# Shaping a minibinder against an S4 domain protein

The target is an RNA-binding S4 domain-containing protein from Alphaproteobacteria, and the binder is an 87-residue minibinder.

Target sequence: MTPPHPADAEPAHSGQERIRIDQWLWFARFYKSRSLAGRFCAATAIAINGSPVAKPNQSLRVGDIVVLPQGPWQRTVRVLALGTRRGPASEARQLYEEAASPVRRQDGPQWEPLLDDHS

Starting binder: QRLEELLERLAEILGPYQYNYHFDPKEGIYVDIGEEEMSKEQLEKVKAVFEKIAKKYPNQIFTDNDDNPITASQMVEILEKYLKLLQ

Predicted structure:
Amino acid sequence: MTPPHPADAEPAHSGQERIRIDQWLWFARFYKSRSLAGRFCAATAIAINGSPVAKPNQSLRVGDIVVLPQGPWQRTVRVLALGTRRGPASEARQLYEEAASPVRRQDGPQWEPLLDDHS
Amino acid sequence: QRLEELLERLAEILGPYQYNYHFDPKEGIYVDIGEEEMSKEQLEKVKAVFEKIAKKYPNQIFTDNDDNPITASQMVEILEKYLKLLQ
């Protein structure tokens, strides 16, 4: 008998909070503002646990896997902590760890994923 | 040289873990460079790229880690100060 059932990878964090993904991306310093992070979410450029995010207020929890673009790279990170503020870079790096090696984006840089013609 | 190529050069110098950037024409180009993680050699190379940007795109506005608008020339000044501290 082999019960390989990890009742929880993490100890019982009942009451474990959730954070909006746009806020977390801002706290972790992936984007300079919550508004910009929200634009990447609305452009479906970001995924949580393999599912593309369409709304900037989508919930994120410790342990989630986030895939996101940065320049010519696509990064895959695991959420280690939700954070409480946008602190200095050393604090932000404590909010996540790399969950896979970064890969080069296939379509080149999307410098303007949020820029549409609105003349 | 296009601005995008120069920004990609920064990514090659610093790698995917030490460099965060994105482009927003309304809010400018966000560039977050972790200075405690750069060697003196990396800082010198990054400064050289910004010197090229300052020459070719003197009016391009970047946003620093504290949301302050700066030019590439101002970024060069900041990097020179960091290089002096590493002596």
């Amino acid at each position: 008998m082999t019960p390989p059932h990890p009742a929880d990878a993490e100890p019982a964090h009942s009451g474990q909070e959730r954070i909006r993904i746009d806020q977390w991306l801002w706290f972790a310093r992936f984007y300079k503002s919550r508004s910009l992070a929200g634009r990447f979410c609305a452009a479906t450029a970001i995924a949580i646990n393999g599912s593309p995010v369409a709304k900037p207020n989508q919930s994120l929890r410790v342990g989630d896997i986030v895939v996101l673009p940065q320049g010519p790279w696509q990064r895959t990170v695991r959420v280690l902590a939700l954070g409480t503020r946008r602190g200095p870079a050393s604090e932000a790096r404590q909010l996540y760890e790399e969950a896979a090696s970064p890969v080069r984006r296939q379509d080149g840089p999307q410098w303007e994923p949020l820029l549409d013609d609105h003349s | 040289q296009r601005l995008e190529e120069l920004l990609e050069r920064l990514a090659e110098i610093l790698g995917p873990y030490q460099y965060n950037y994105h482009f927003d024409p309304k809010e400018g180009i966000y560039v977050d460079i972790g200075e405690e993680e750069m060697s003196k050699e990396q800082l010198e190379k990054v400064k050289a790229v910004f010197e090229k940007i300052a020459k070719k795109y003197p009016n391009q506005i970047f946003t620093d880690n504290d949301d302050n608008p700066i030019t590439a020339s101002q970024m060069v000044e900041i990097l020179e100060k960091y290089l002096k501290l590493l002596q």

The site takes in the target's R29–R39 stretch, the Q70–R75 segment and residues scattered between R86 and P113, a mix of basic, aromatic and proline side chains. Nothing here is measured in a laboratory: every structure and every effect is a computed prediction. Each mutant is built on the best design so far, the working design, and compared with it.

## The binder's first helix and the loop beyond

The starting binder has no reliable pose, so its residues have no assignable contacts. We begin with E4A, which removes an acid from helix 1. It would seem to leave predicted affinity where it was. The pose remains unsettled, and we keep E4.

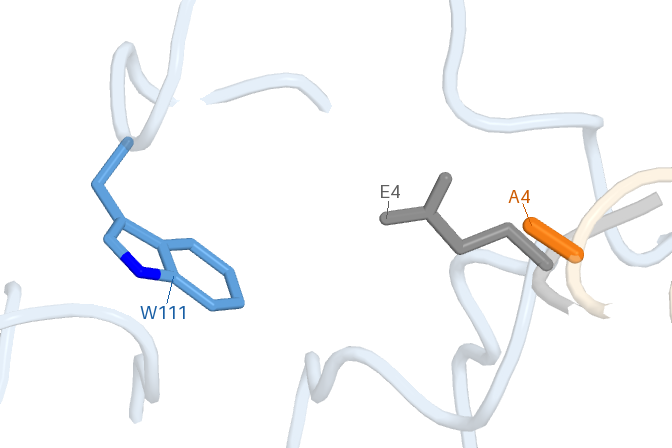
E4A near target W111, with the old side chain gray, the new one orange and target residues blue. Each close-up shows one of several predicted models, with close polar atoms joined by dashes; some don't hold up in repeat predictions, and the text doesn't count them.

The next mutant combines the loop substitutions Y17K and N20E with E27N in strand 2. As a result, predicted affinity decreases. With no dependable pose to explain why, we set all three aside.

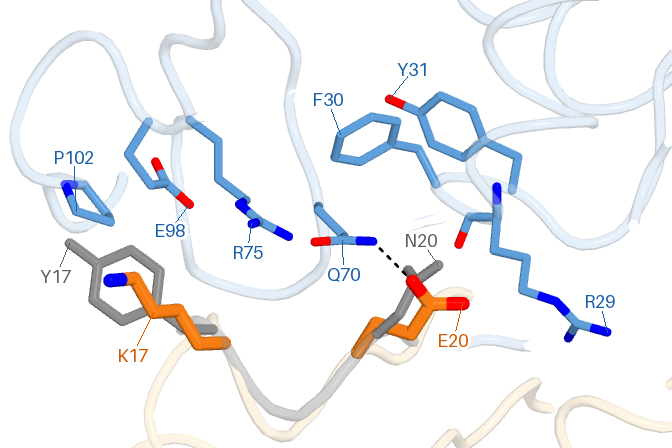
N20E and Y17K with target R29–Y31, Q70, R75, E98 and P102.

N20E returns, now with E8K in helix 1 and D67S in strand 4. This variant is modelled to bind less tightly than the working design, again without a defined pose, and is dropped. The recurrence of N20E makes it a suspect, though nothing isolates it.

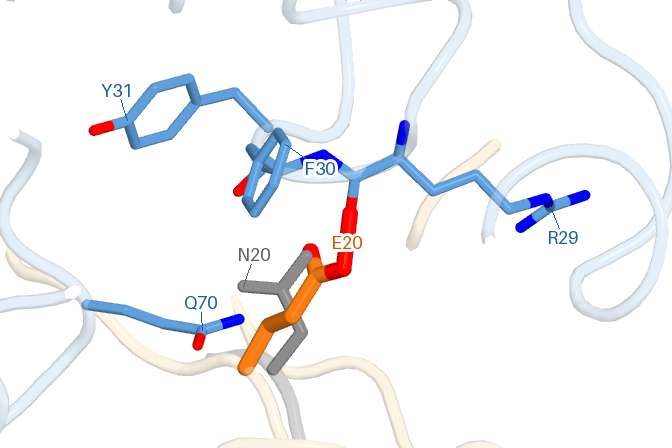
N20E with target R29, F30, Y31 and Q70.

P16D replaces a loop proline with an acid, while T63Y adds a ring to strand 3. The pair is likely a setback for predicted binding. The loop may become floppier, but no reliable pose supports that reading, and we keep neither.

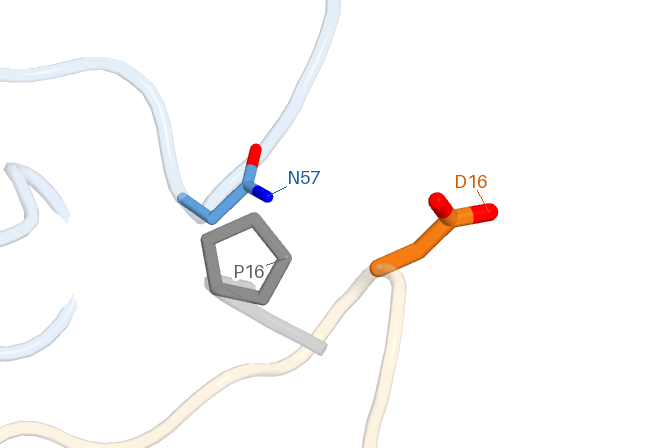
P16D near target N57, with the old binder laid onto the new pose.

A11F puts a large aromatic group on helix 1. Compared with the working design, it is predicted to preserve affinity. The placement is still uncertain, so A11 stays.

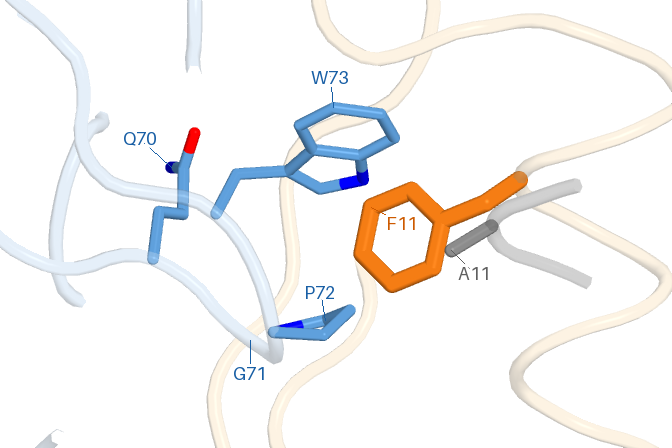
A11F with target Q70, G71, P72 and W73.

## Strands 1 and 2 and their neighbours

Y19F removes a hydroxyl from the loop, and Y30W enlarges a ring on strand 2. Together they appear to leave predicted affinity higher, and both enter the working design. A credible pose emerges: F19's backbone hydrogen-bonds to target Q70, and W30 lies against target F30, Y31 and K32. A broad indole plausibly suits those rings and the lysine's aliphatic stem, but the credit belongs to the pair.

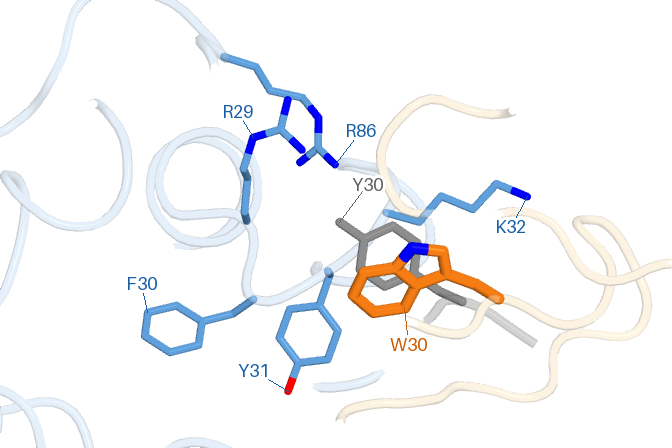
Y30W with target R29, F30, Y31, K32 and R86.

E12A and E27K remove two acids. Binder E12 forms a salt bridge with target R104, while E27 hydrogen-bonds to target S33 and, through its backbone, to K32. With these substitutions, computed affinity falls sharply and the pose dissolves. Losing a salt bridge and placing a lysine beside a basic surface could both contribute. We keep the acids.

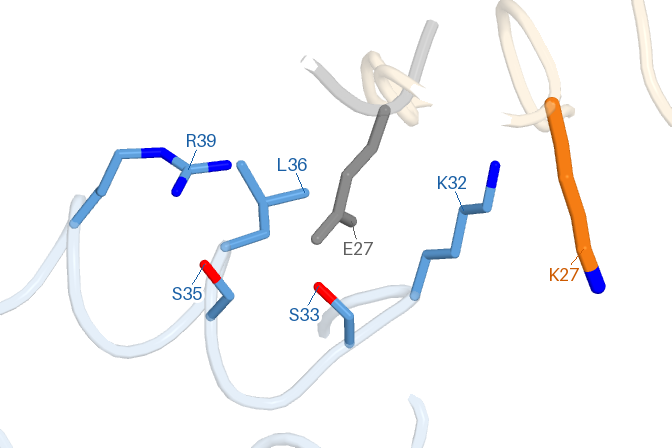
E27K with target K32, S33, S35, L36 and R39, the variant laid onto the earlier design's pose.

E27Q neutralizes that same glutamate, and G15A alters a loop glycine that only grazes target W73. The mutant is predicted to bind far less tightly, has no reliable pose and is discarded. Glutamine is a conservative replacement, so I suspect the loop needs glycine's backbone freedom, although the effects cannot be separated.

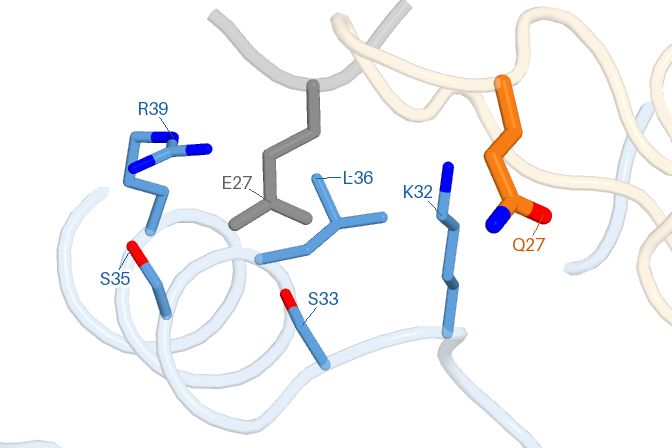
E27Q with target K32, S33, S35, L36 and R39, the variant laid onto the earlier design's pose.

E27D shortens the acid, while D24A removes strand 1's salt bridge to target R39. This is likely a step backward in predicted affinity, and we leave it behind. The pose becomes uncertain, perhaps because R39 loses its partner.

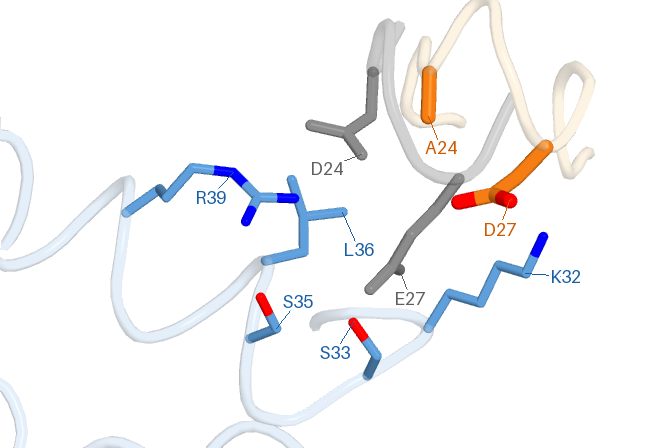
E27D and D24A with target K32, S33, S35, L36 and R39, the variant laid onto the earlier design's pose.

H22N changes a strand 1 histidine that hydrogen-bonds to the target's F30 backbone and rests against Y31, L36 and F40. It is predicted to enhance affinity, and we carry it forward. N22 gives up F40 but bonds to the backbones of both F30 and K32, and binder N20 gains a bond to the target's R29 backbone. An amide can donate and accept hydrogen bonds, which probably suits this exposed main chain enough to offset losses elsewhere, including binder D66's salt bridge to R29.

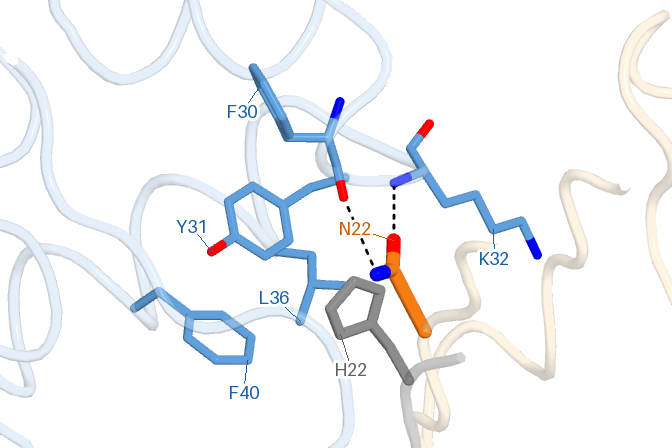
H22N with target F30, Y31, K32, L36 and F40.

N22Q lengthens that amide, and Y17V replaces a ring lying on target R75, E98 and P102. Predicted affinity comes out lower, so neither stays. Q22 retains the asparagine's contacts, whereas V17 merely brushes Q70, R75 and E98, and binder N20 loses its bond to R29. Valine's short reach is the likelier cause.

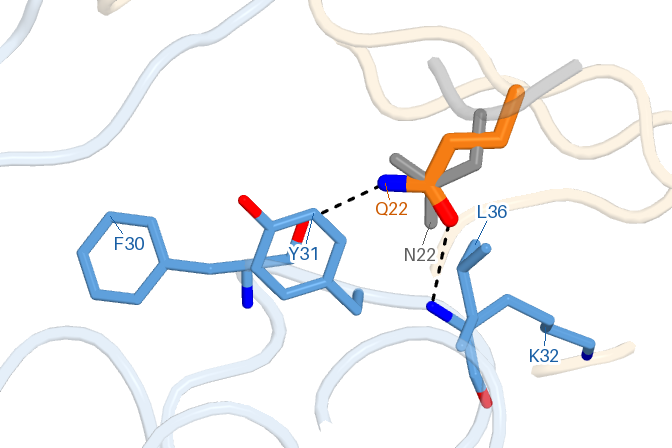
N22Q with target F30, Y31, K32 and L36.

E27I is made alone, replacing a glutamate that bonds to target K32 and S33 and now also pairs with R39. Predicted affinity holds, and we retain E27. The isoleucine leans on K32 and binder D67 gains a salt bridge to that lysine, perhaps offsetting hydrogen bonds lost at binder positions 20, 22 and 27. The charge at 27 therefore looks dispensable, which shifts suspicion toward the companion substitutions in earlier mutants.

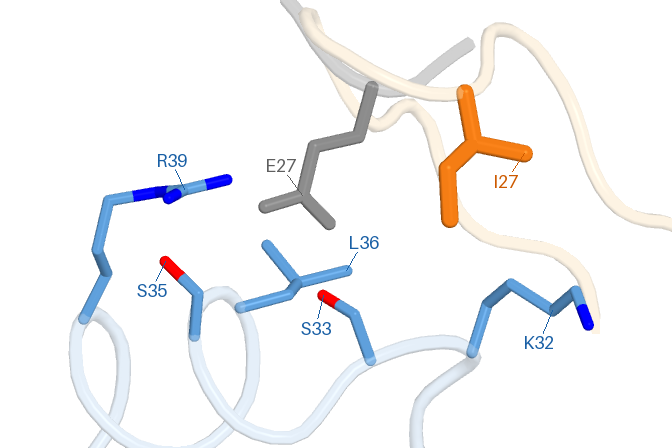
E27I with target K32, S33, S35, L36 and R39.

## Around target P72 and K32

Now come A11G, P16F and N65R. Binder A11 touches target P72; P16 sits against W73, R75 and P102, its backbone bonded to Q70; and N65's backbone bonds to R29. The variant is modelled to bind much more weakly, loses its defined pose and is dropped. Glycine could loosen the helix, phenylalanine could distort the loop, and arginine could repel R29; we cannot tell which matters.

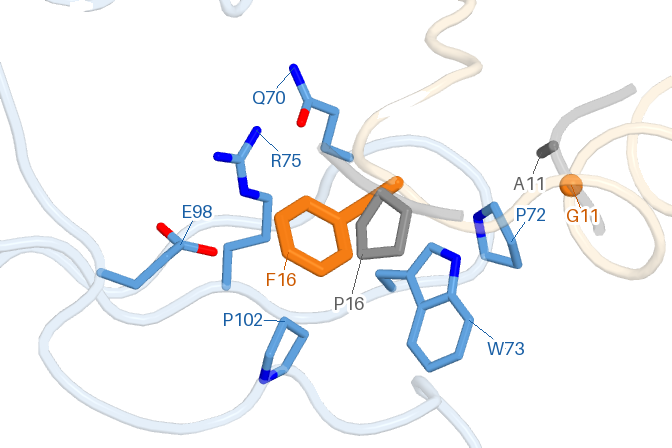
P16F and A11G with target Q70, P72, W73, R75, E98 and P102.

W30E exchanges the indole covering target R29, Y31 and K32 for an acid. It is a large predicted setback, so W30 remains. E30 still touches K32 and bonds to its backbone, and binder D67 gains salt bridges to R29 and R86. However, the packing on R29 and Y31 goes, as do the backbone bonds from binder P16 and F19 to Q70. Even on this basic patch, aromatic surface seems worth more than added charge.

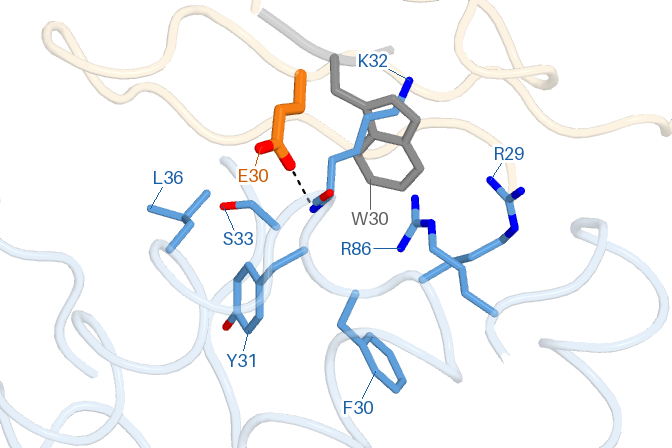
W30E with target R29–S33, L36 and R86.

## The binder's loops and flanking contacts

G34V alters a loop glycine with no persistent target contact. It is predicted to raise affinity and joins the working design. The valine makes no lasting contact either, so the interface offers no explanation; it may stiffen the loop.

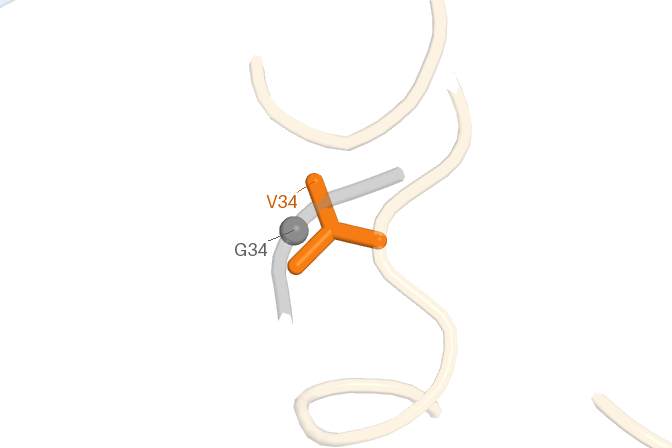
G34V, with no target residue close enough to draw.

Y17L replaces the ring on target R75, E98 and P102, while E27Y replaces the acid beside K32, S33 and R39. The pair would seem to leave predicted affinity far lower, with no dependable pose, and we keep neither. Leucine may fit its patch poorly, or tyrosine may be too bulky where isoleucine is tolerated.

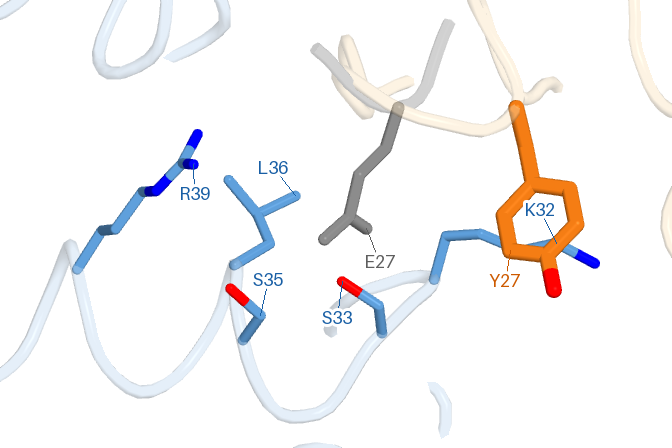
E27Y with target K32, S33, S35, L36 and R39.

F19L changes a residue whose target contact is a backbone hydrogen bond to Q70. As a result, computed affinity drops steeply, and F19 stays. L19 makes no stable contact, and the bonds from binder P16 to Q70 and N20 to F30 disappear. New contacts from binder E4 and E8 to W111, and N20 to Q70, do not compensate. I infer that the phenyl ring helps shape the binder's own loop.

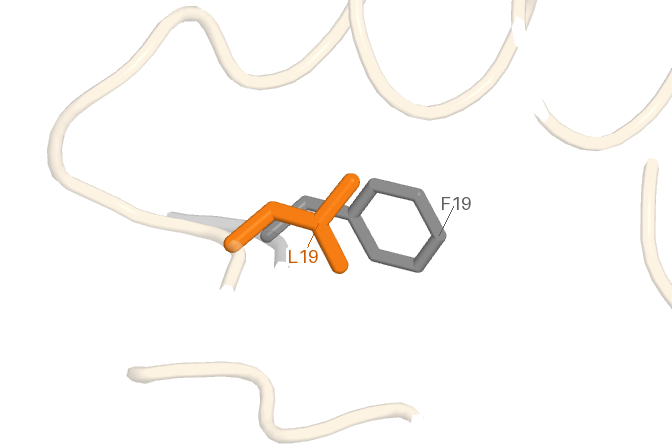
F19L, with no target residue close enough to draw.

E8L and F62T alter helix 1 and strand 3 residues that lack stable target contacts, and Y17M replaces the ring on R75, E98 and P102. This mutant is predicted to bind more tightly, and we adopt it. The pose shifts: L8 meets target P72 and W111, binder L7 also reaches W111, and M17 keeps E98 and P102, while T62 makes no lasting contact. Binder N20 now rests on R29 and F30, though the P16–Q70 and N20–F30 hydrogen bonds go. New hydrophobic packing is a plausible reason, but no substitution is isolated.

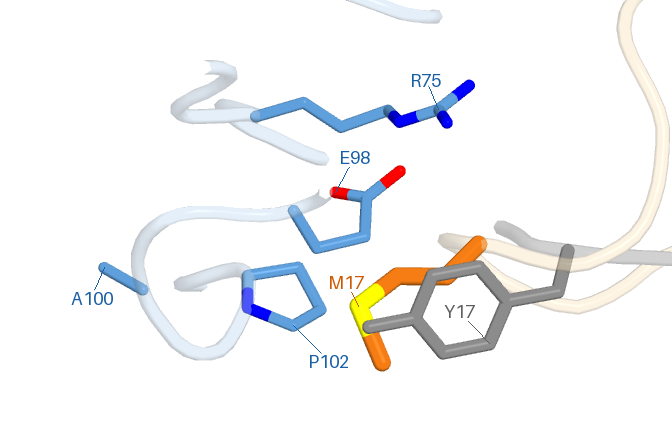
Y17M with target R75, E98, A100 and P102.

## What the target wants

That last mutant is the best overall, with a confidently modelled interface and far better predicted binding than the start. It carries E8L, Y17M, Y19F, H22N, Y30W, G34V and F62T.

Final binder: QRLEELLLRLAEILGPMQFNYNFDPKEGIWVDIVEEEMSKEQLEKVKAVFEKIAKKYPNQITTDNDDNPITASQMVEILEKYLKLLQ

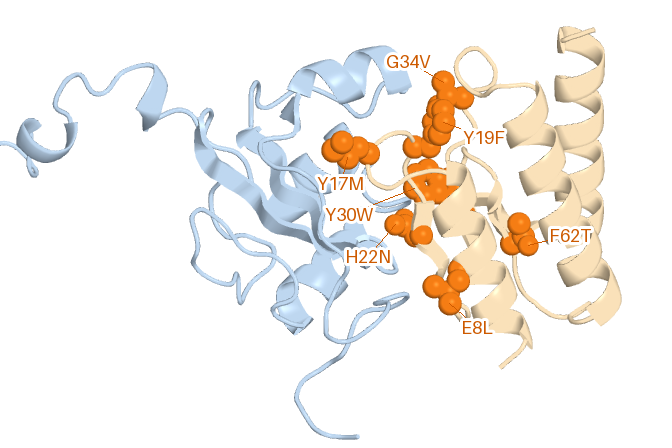
The final complex, target pale blue and binder pale orange, with side chains that differ from the start as orange spheres.

The clearest predictions favor a compact amide at binder position 22 for the target's F30 and K32 backbone, tryptophan at 30 against Y31 and K32, and phenylalanine at 19, probably as a loop support. They also favor valine at 34, which touches target A89 in the final pose.

With less certainty, they favor nonpolar L7, L8, A11 and F23 facing target P72 and W111, P16 against W73 and P102, and a long side chain such as methionine at 17. Binder N20 and Y21 supply hydrogen bonds around target Q70. Acids meet the surrounding basic residues: binder E12 pairs with R104, D24 with R39, D32 with R29, E37 with R93 and D67 with K32. E27 reaches both K32 and R39, but isoleucine does about as well there.

The predictions argue against an acid at 30 or leucine at 19. On evidence from combined substitutions only, they also discourage replacing G15, P16 or N20, or stripping the acids at 12 and 24.